# Substitutions in a minibinder against the ascorbate-specific PTS system EIIA component

The target is the ascorbate-specific PTS system EIIA component from Eubacteriales.

Target sequence: MKLDFLKKLYEEDLLSVEESFDTWQDAVKASILPMVNKKMVTPAYGDEILKSVDEYGLYIFLCPHICMPHCKAFSEVMQSGACLMKVNQPVYPIPDDPSTFAELFFAIAGTDADHHLDCVQDFMEILDDEETVEALLQVQSMEDLKQLIYGGK

Starting minibinder: ESEEEKEEKKEVKEEIEEKRREVVKIAKDDDDDDDSFLYSSSSSAAARKRIIALFMEIIMIYFLANN

Predicted structure:
């Protein structure tokens, strides 16, 4: 399993677990809060993602189980980085289409396009690792995340 | 926002949606596995790699828009 990146996020307070959200917009805003709290992005960054989705469609819902909140609002990013939120109840952005949904929210912020793409590559390595994604989908609490990251050591 | 800018954004949105529909189609072709189509078998591994490539295409389309 590829745990080094997850361990870094855990140690930097960039992981979260939530039960559910009433709307996908609330889920997206919640997914970036760890970076807001660490002043890596402004409080407006989440709203900029929602504006971008209005313009370009649901590009952040990449495949079943996976959402990657991001946008090109580089001026709202003070420090490049990423955070991960697990939601126990799947979030469905399209009311009549259950084929689009997410439980894992890999939020990304970059100060420019190059740093943004570096963060994307970090998450793509996780997404290519079946064992890690399967384990993340089974997490239901921060204690479960802690056991996943540290339980074999 | 000019009419030209609106048309360019519409074209980008349509291209992204086409790629997303392709992801859904690949997922349906592999769909006896409710939540593990990316993460279970050799055929699922091939579907997963195709879908990851489509992710990168969508992200690149998005970043090239209006740059």
């Amino acid at each position: 399993m590829k745990l080094d990146f997850l361990k870094k996020l855990y140690e930097e307070d960039l992981l979260s677990v939530e039960e559910s959200f009433d709307t996908w917009q609330d889920a997206v805003k919640a997914s970036i809060l760890p970076m807001v709290n660490k002043k890596m992005v402004t409080p407006a960054y989440g709203d900029e993602i929602l504006k971008s989705v209005d313009e370009y469609g649901l590009y952040i819902f990449l495949c079943p189980h996976i959402c990657m909140p991001h946008c090109k609002a580089f001026s709202e990013v003070m420090q490049s980085g990423a955070c991960l939120m697990k939601v126990n109840q799947p979030v469905y952005p399209i009311p009549d289409d259950p084929s689009t949904f997410a439980e894992l929210f890999f939020a990304i912020a970059g100060t420019d396009a190059d740093h943004h793409l570096d963060c994307v590559q970090d998450f793509m390595e996780i997404l290519d690792d079946e064992e890690t994604v399967e384990a993340l989908l089974q997490v239901q609490s921060m204690e479960d995340l802690k056991q996943l990251i540290y339980g074999g050591k | 926002e000019s009419e030209e800018e609106k048309e360019e954004k519409k074209e980008v949105k349509e291209e992204i949606e086409e790629k997303r529909r392709e992801v859904v189609k690949i997922a349906k072709d592999d769909d006896d596995d409710d939540d593990s189509f990316l993460y279970s078998s050799s055929s699922s591994a091939a579907a997963r790699k195709r879908i990851i490539a489509l992710f990168m295409e969508i992200i690149m389309i998005y970043f090239l828009a209006n740059n």

All structures and binding effects here come from computer predictions, not from measurements.

## D35P + Y39F

D35P + Y39F makes the modelled interaction stronger and becomes the working design. In the binder's loop, Asp35 has no stable partner, whereas proline rests against target Pro64 and Ser99. Binder Tyr39 hydrogen-bonds to the backbone of target Leu127 and touches Glu130 and Val133. Phenylalanine, lacking the hydroxyl, keeps target Val133 and turns toward Cys63 and Ile66. Both substitutions plausibly add nonpolar contact, but their contributions cannot be separated.

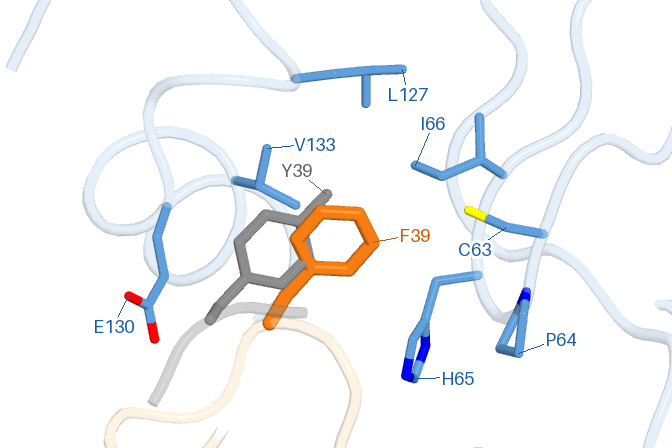
Y39F, with the old side chain gray, the new one orange and target residues, including Cys63, Ile66, Leu127 and Val133, blue. These views use one predicted model apiece and draw its polar contacts as dashes; the description keeps to bonds found in a majority of the models.

## F63M

With F63M, the modelled interaction strengthens, and methionine is carried forward. Near the end of the binder's second helix, Phe63 lies against target Lys72, His116 and Leu117. Methionine gives up target Leu117 but reaches Phe74 and Ala113, and its backbone hydrogen-bonds to Lys72. A flexible, unbranched chain probably follows this surface better than a rigid ring.

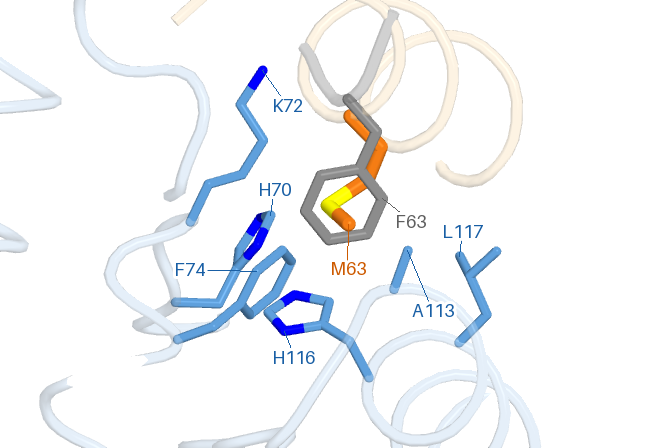
F63M beside target Lys72, Phe74, Ala113, His116 and Leu117.

## P35I + M63L

P35I + M63L weakens the modelled interaction and is dropped. Binder Leu63 returns to the partners phenylalanine had, losing target Phe74, Ala113 and the hydrogen bond to Lys72. In the loop, binder Ile35 trades target Pro64 for Phe101. Leucine's branched chain may lack methionine's reach, although the loop change could also be responsible.

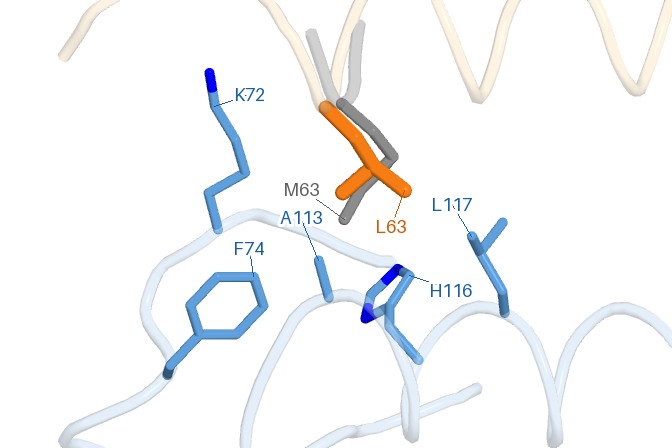
M63L with target Lys72, Phe74, Ala113, His116 and Leu117.

## I52L + N66P + N67Q

The mutant I52L + N66P + N67Q leaves the modelled interaction about level, so the working design stands. On the binder's second helix, Leu52 adds target Met124 and Leu127 to isoleucine's contact with Asp128. In the binder's tail, Pro66 preserves a backbone hydrogen bond to target Tyr56, and Gln67 hydrogen-bonds to the backbone of target Lys72, which asparagine only grazes. The extra contacts bring no evident benefit.

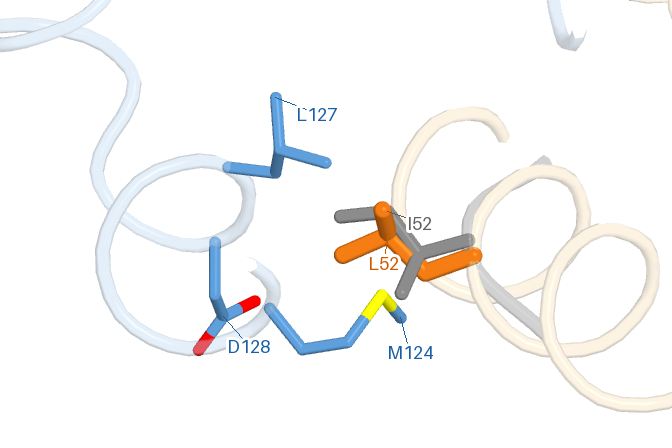
I52L next to target Met124, Leu127 and Asp128.

## F55M + N66P + N67Q

A stronger modelled interaction follows from F55M + N66P + N67Q, and all three substitutions enter the working design. The tail makes the same contacts as in the previous mutant. Midway along the binder's second helix, Met55 keeps phenylalanine's contacts with target Leu62, Cys63 and Met124 but releases Leu127, while binder Ile58 gains target Leu62. A slimmer side chain may let the helix settle better, but F55M is not tested apart from the tail substitutions.

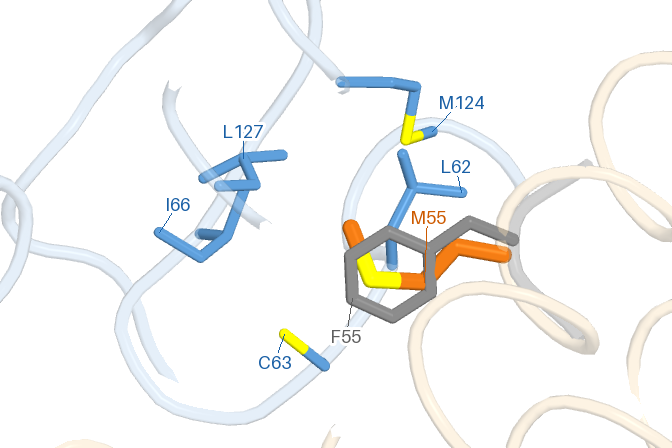
F55M among target Leu62, Cys63, Met124 and Leu127.

## I52L

On its own, I52L makes no appreciable difference to the modelled interaction and is not kept. Leucine again reaches target Met124 and Leu127, but binder Met55 loses its contact with that same methionine. The neighbouring side chains may simply be exchanging a share of one hydrophobic surface.

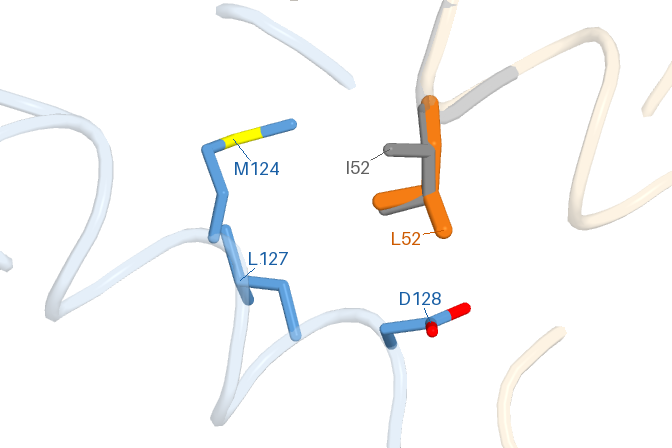
I52L in the Met55 background, facing target Met124, Leu127 and Asp128.

## V12I + P35D + Y62L

The modelled interaction gets weaker with V12I + P35D + Y62L, which is set aside. Binder Tyr62, on the second helix, lies among target Ser52, Tyr56, Tyr59, His70, Cys71 and Lys72, hydrogen-bonding to Ser52, Tyr59 and Lys72. Leucine retains only nonpolar contact with the target tyrosines and His70. Binder Asp35 forfeits proline's contacts, while Ile12, on the first helix, touches target Tyr56 just as valine does. Losses at binder positions 62 and 35 are both plausible causes.

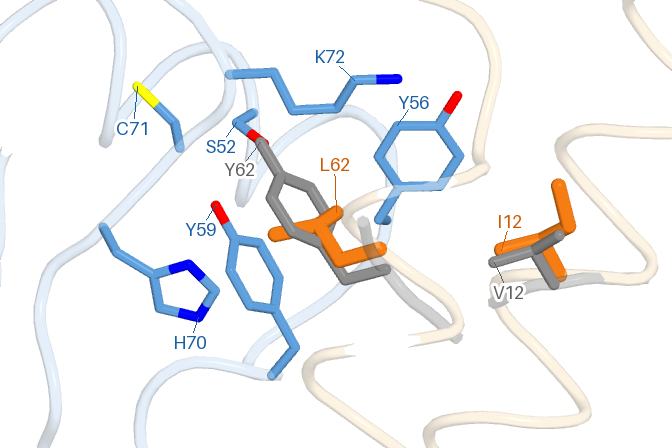
Y62L and V12I, with target Ser52, Tyr56, Tyr59, His70, Cys71 and Lys72.

## E1Y + M55F + I59V

E1Y + M55F + I59V also gives a weaker modelled interaction and is not adopted. At the binder's N-terminus, tyrosine replaces a like-charge encounter with target Glu55 by a hydrogen bond, and binder Phe55 regains target Leu127. However, the shorter Val59 on the second helix keeps target Val120 but loses Leu62, and binder Met56 and Ile58 lose contacts too. Looser packing along this helix may outweigh the gains.

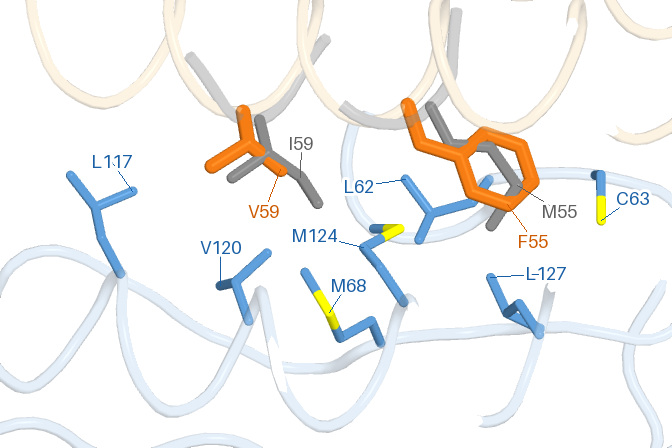
M55F and I59V against target Leu62, Cys63, Val120, Met124 and Leu127.

## Y62D

Y62D weakens the modelled interaction sharply, and tyrosine stays. Aspartate touches target Tyr59 and hydrogen-bonds to His70, but loses Ser52, Tyr56, Cys71 and Lys72. This single substitution shows how much the prediction depends on binder position 62. A short, charged side chain probably leaves the site underfilled while being costly to shield from water.

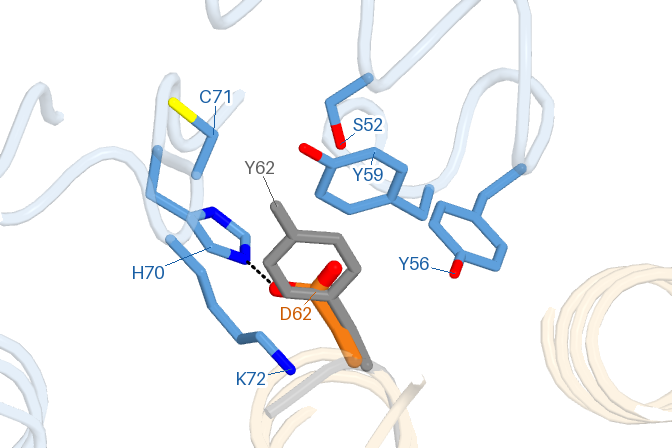
Y62D amid target Ser52, Tyr56, Tyr59, His70, Cys71 and Lys72.

## K9A + I51M + I59F

For K9A + I51M + I59F the modelled interaction is weaker, and none of the substitutions is kept. On the binder's first helix, Ala9 loses lysine's salt bridge to target Glu55 and most of its contact with Tyr56. Binder Met51 only brushes target Cys63, against which isoleucine sits. Binder Phe59 keeps target Val120 but leaves Leu62 for His70, His116 and Leu117. Any of these changes could contribute.

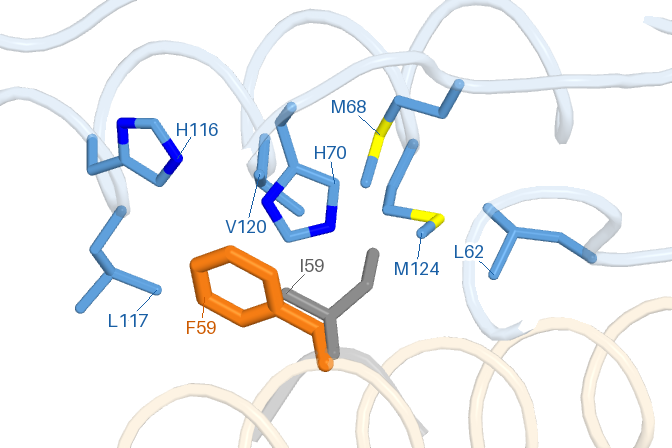
I59F with target Leu62, His70, His116, Leu117 and Val120.

## V24E

The modelled interaction is essentially unchanged by V24E, so valine remains. On the binder's first helix, Val24 scarcely reaches target Ser99. Glutamate contacts target Pro64, Ser99 and Thr100, hydrogen-bonding to the last. Meanwhile binder Pro35 loses target Pro64 and Ser99, so the new contacts may largely replace existing ones.

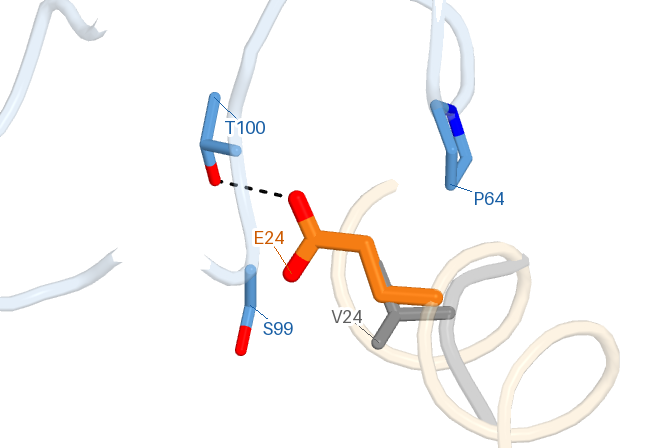
V24E near target Pro64, Ser99 and Thr100.

## R20K + R48A + I58F

R20K + R48A + I58F makes the modelled interaction far weaker and is discarded. The mutant cannot be placed reliably on the target, so only the old contacts are informative. Binder Arg20, on the first helix, hydrogen-bonds to target Thr100 and the backbones of Leu58 and Phe61. Binder Arg48 forms a salt bridge with target Glu130, and binder Ile58 fits against target Tyr59 and Leu62. Disturbing these separate supports together may be too much.

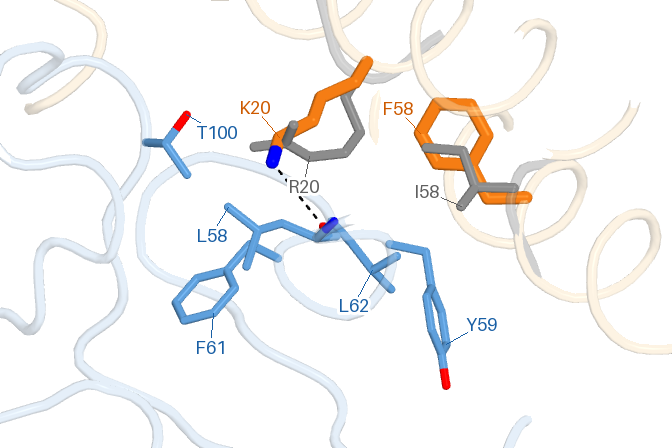
R20K and I58F, with target Leu58, Tyr59, Phe61, Leu62 and Thr100.

## F39W + Y62F

With F39W + Y62F, the modelled interaction holds roughly steady, and the working design is retained. Binder Trp39 extends the loop's contacts to target Leu127 and Glu130. Binder Phe62 loses the side-chain hydrogen bonds but keeps the ring against target Tyr56, Tyr59, His70, Cys71 and Lys72. The ring may therefore matter more than the hydroxyl, although tryptophan could be masking a loss.

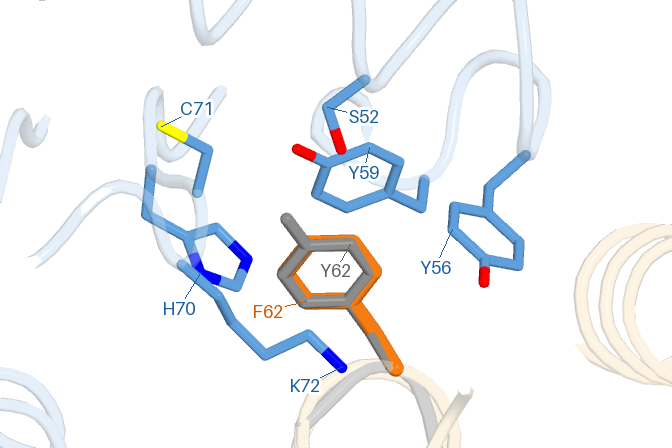
Y62F surrounded by target Ser52, Tyr56, Tyr59, His70, Cys71 and Lys72.

## D31V + L38F

Little happens to the modelled interaction with D31V + L38F, and neither substitution is carried forward. Binder loop position 31 has no lasting target contact as either aspartate or valine. Binder Phe38 exchanges leucine's contacts with target Cys63 and Pro64 for a backbone hydrogen bond to His65. This part of the loop appears able to rearrange at little cost.

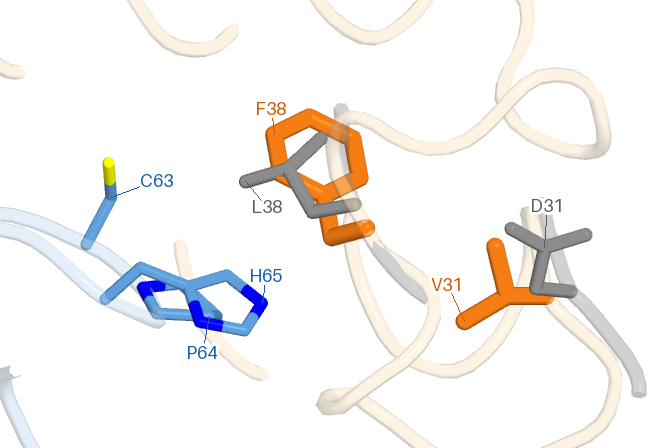
L38F and D31V, with target Cys63, Pro64 and His65.

## F39N + I59K + L64A

Under F39N + I59K + L64A, the modelled interaction becomes much weaker, and the mutant is dropped. Binder Asn39 abandons target Cys63, His65, Ile66 and Val133. Binder Lys59 hydrogen-bonds to target His116 but loses Leu62 and brings a charge close to Val120. Binder position 64 hardly meets target Lys72 before or after. Polar side chains at two hydrophobic sites are the likely problem, though their shares are unknown.

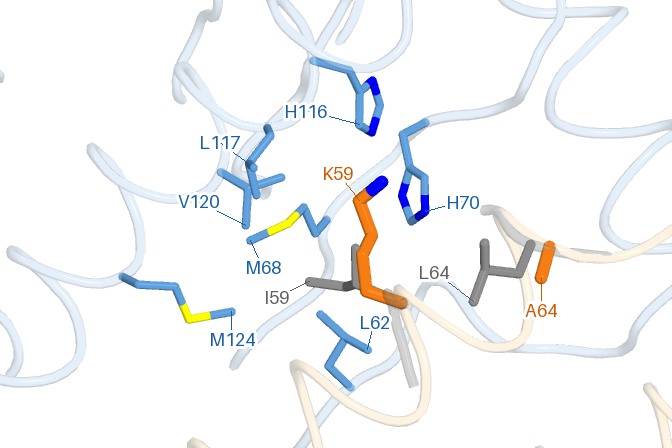
I59K and L64A, with target Leu62, His70, His116 and Val120.

## M56R

M56R leaves the modelled interaction much as it was, and methionine stays. On the binder's second helix, arginine loses target Val120, keeps Met124 and adds a hydrogen bond to Gln121. This position probably lies at the rim of the hydrophobic patch, where a long side chain can make nonpolar contact while its charged tip finds a polar partner.

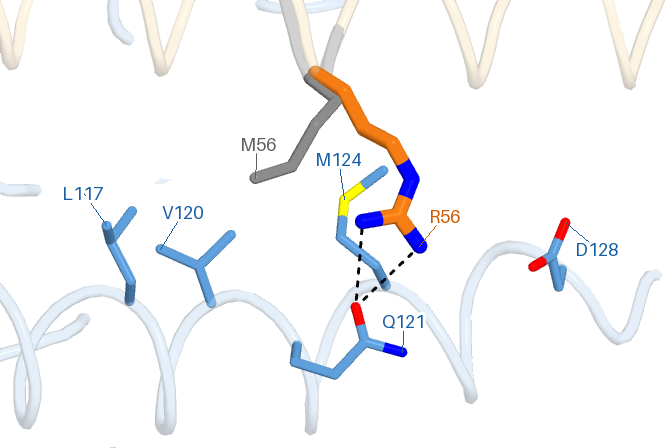
M56R alongside target Val120, Gln121 and Met124.

## R20K + I58L + Y62W

R20K + I58L + Y62W produces a far weaker modelled interaction and is not kept. Binder Lys20 still hydrogen-bonds to the backbone of target Leu58, but loses Phe61 and Thr100, perhaps because its amine cannot span the same partners as arginine's broad guanidinium group. Binder Leu58 loses target Leu62. Binder Trp62 retains most of tyrosine's contacts, yet neighbouring Met63 no longer rests against target Lys72 and Phe74, which may reflect crowding. No single cause is isolated.

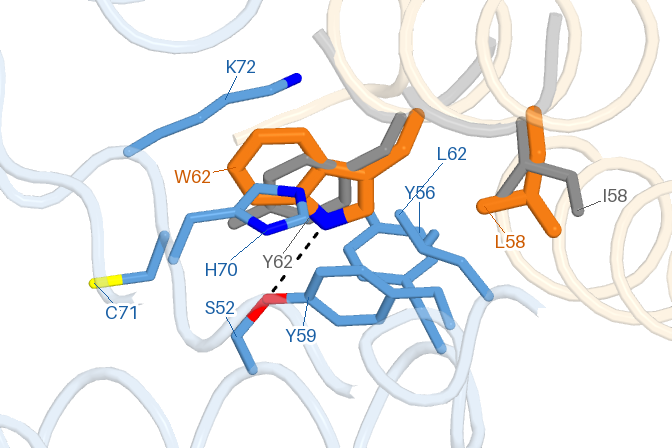
Y62W and I58L, with target Ser52, Tyr56, Tyr59, Leu62, His70 and Lys72.

## The resulting design

The best design overall carries D35P + Y39F + F55M + F63M + N66P + N67Q. Its interface is predicted with confidence, and its modelled interaction is far stronger than that of the starting minibinder.

Final sequence: ESEEEKEEKKEVKEEIEEKRREVVKIAKDDDDDDPSFLFSSSSSAAARKRIIALMMEIIMIYMLAPQ

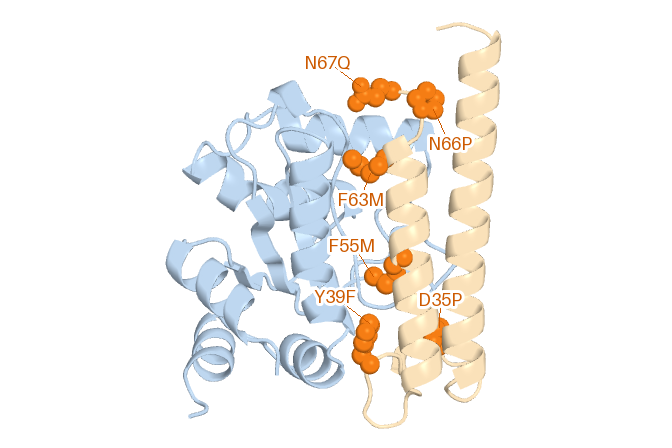
The final complex, with the target pale blue, the binder pale orange and side chains that differ from the start as orange spheres.

## What the predictions favor

The clearest preferences lie on the binder's second helix. At position 62, the predictions favor tyrosine, or perhaps phenylalanine, between target Tyr56, Tyr59, His70 and Lys72. At position 63 they favor methionine, reaching target Phe74 and Ala113. These two positions are supported by single substitutions.

The remaining preferences are inferred from combined mutants. They point to binder Met55, Ile58 and Ile59, medium-sized hydrophobic side chains covering the target surface around Leu62, Cys63, Val120 and Met124. In the binder's loop, they favor Pro35 beside target Pro64 and a nonpolar aromatic residue at 39 against target Ile66 and Val133. On the first helix, binder Arg20 appears worth keeping for its hydrogen bonds, as does Lys9 for its salt bridge to target Glu55.

The predictions argue against aspartate at binder position 62 and, less directly, against leucine or tryptophan there, polar residues at 39, lysine at 20, and smaller, bulkier or charged replacements at 59. Binder positions 24, 31, 38, 52 and 56 tolerate the substitutions tried, but new contacts there bring no clear gain in predicted binding.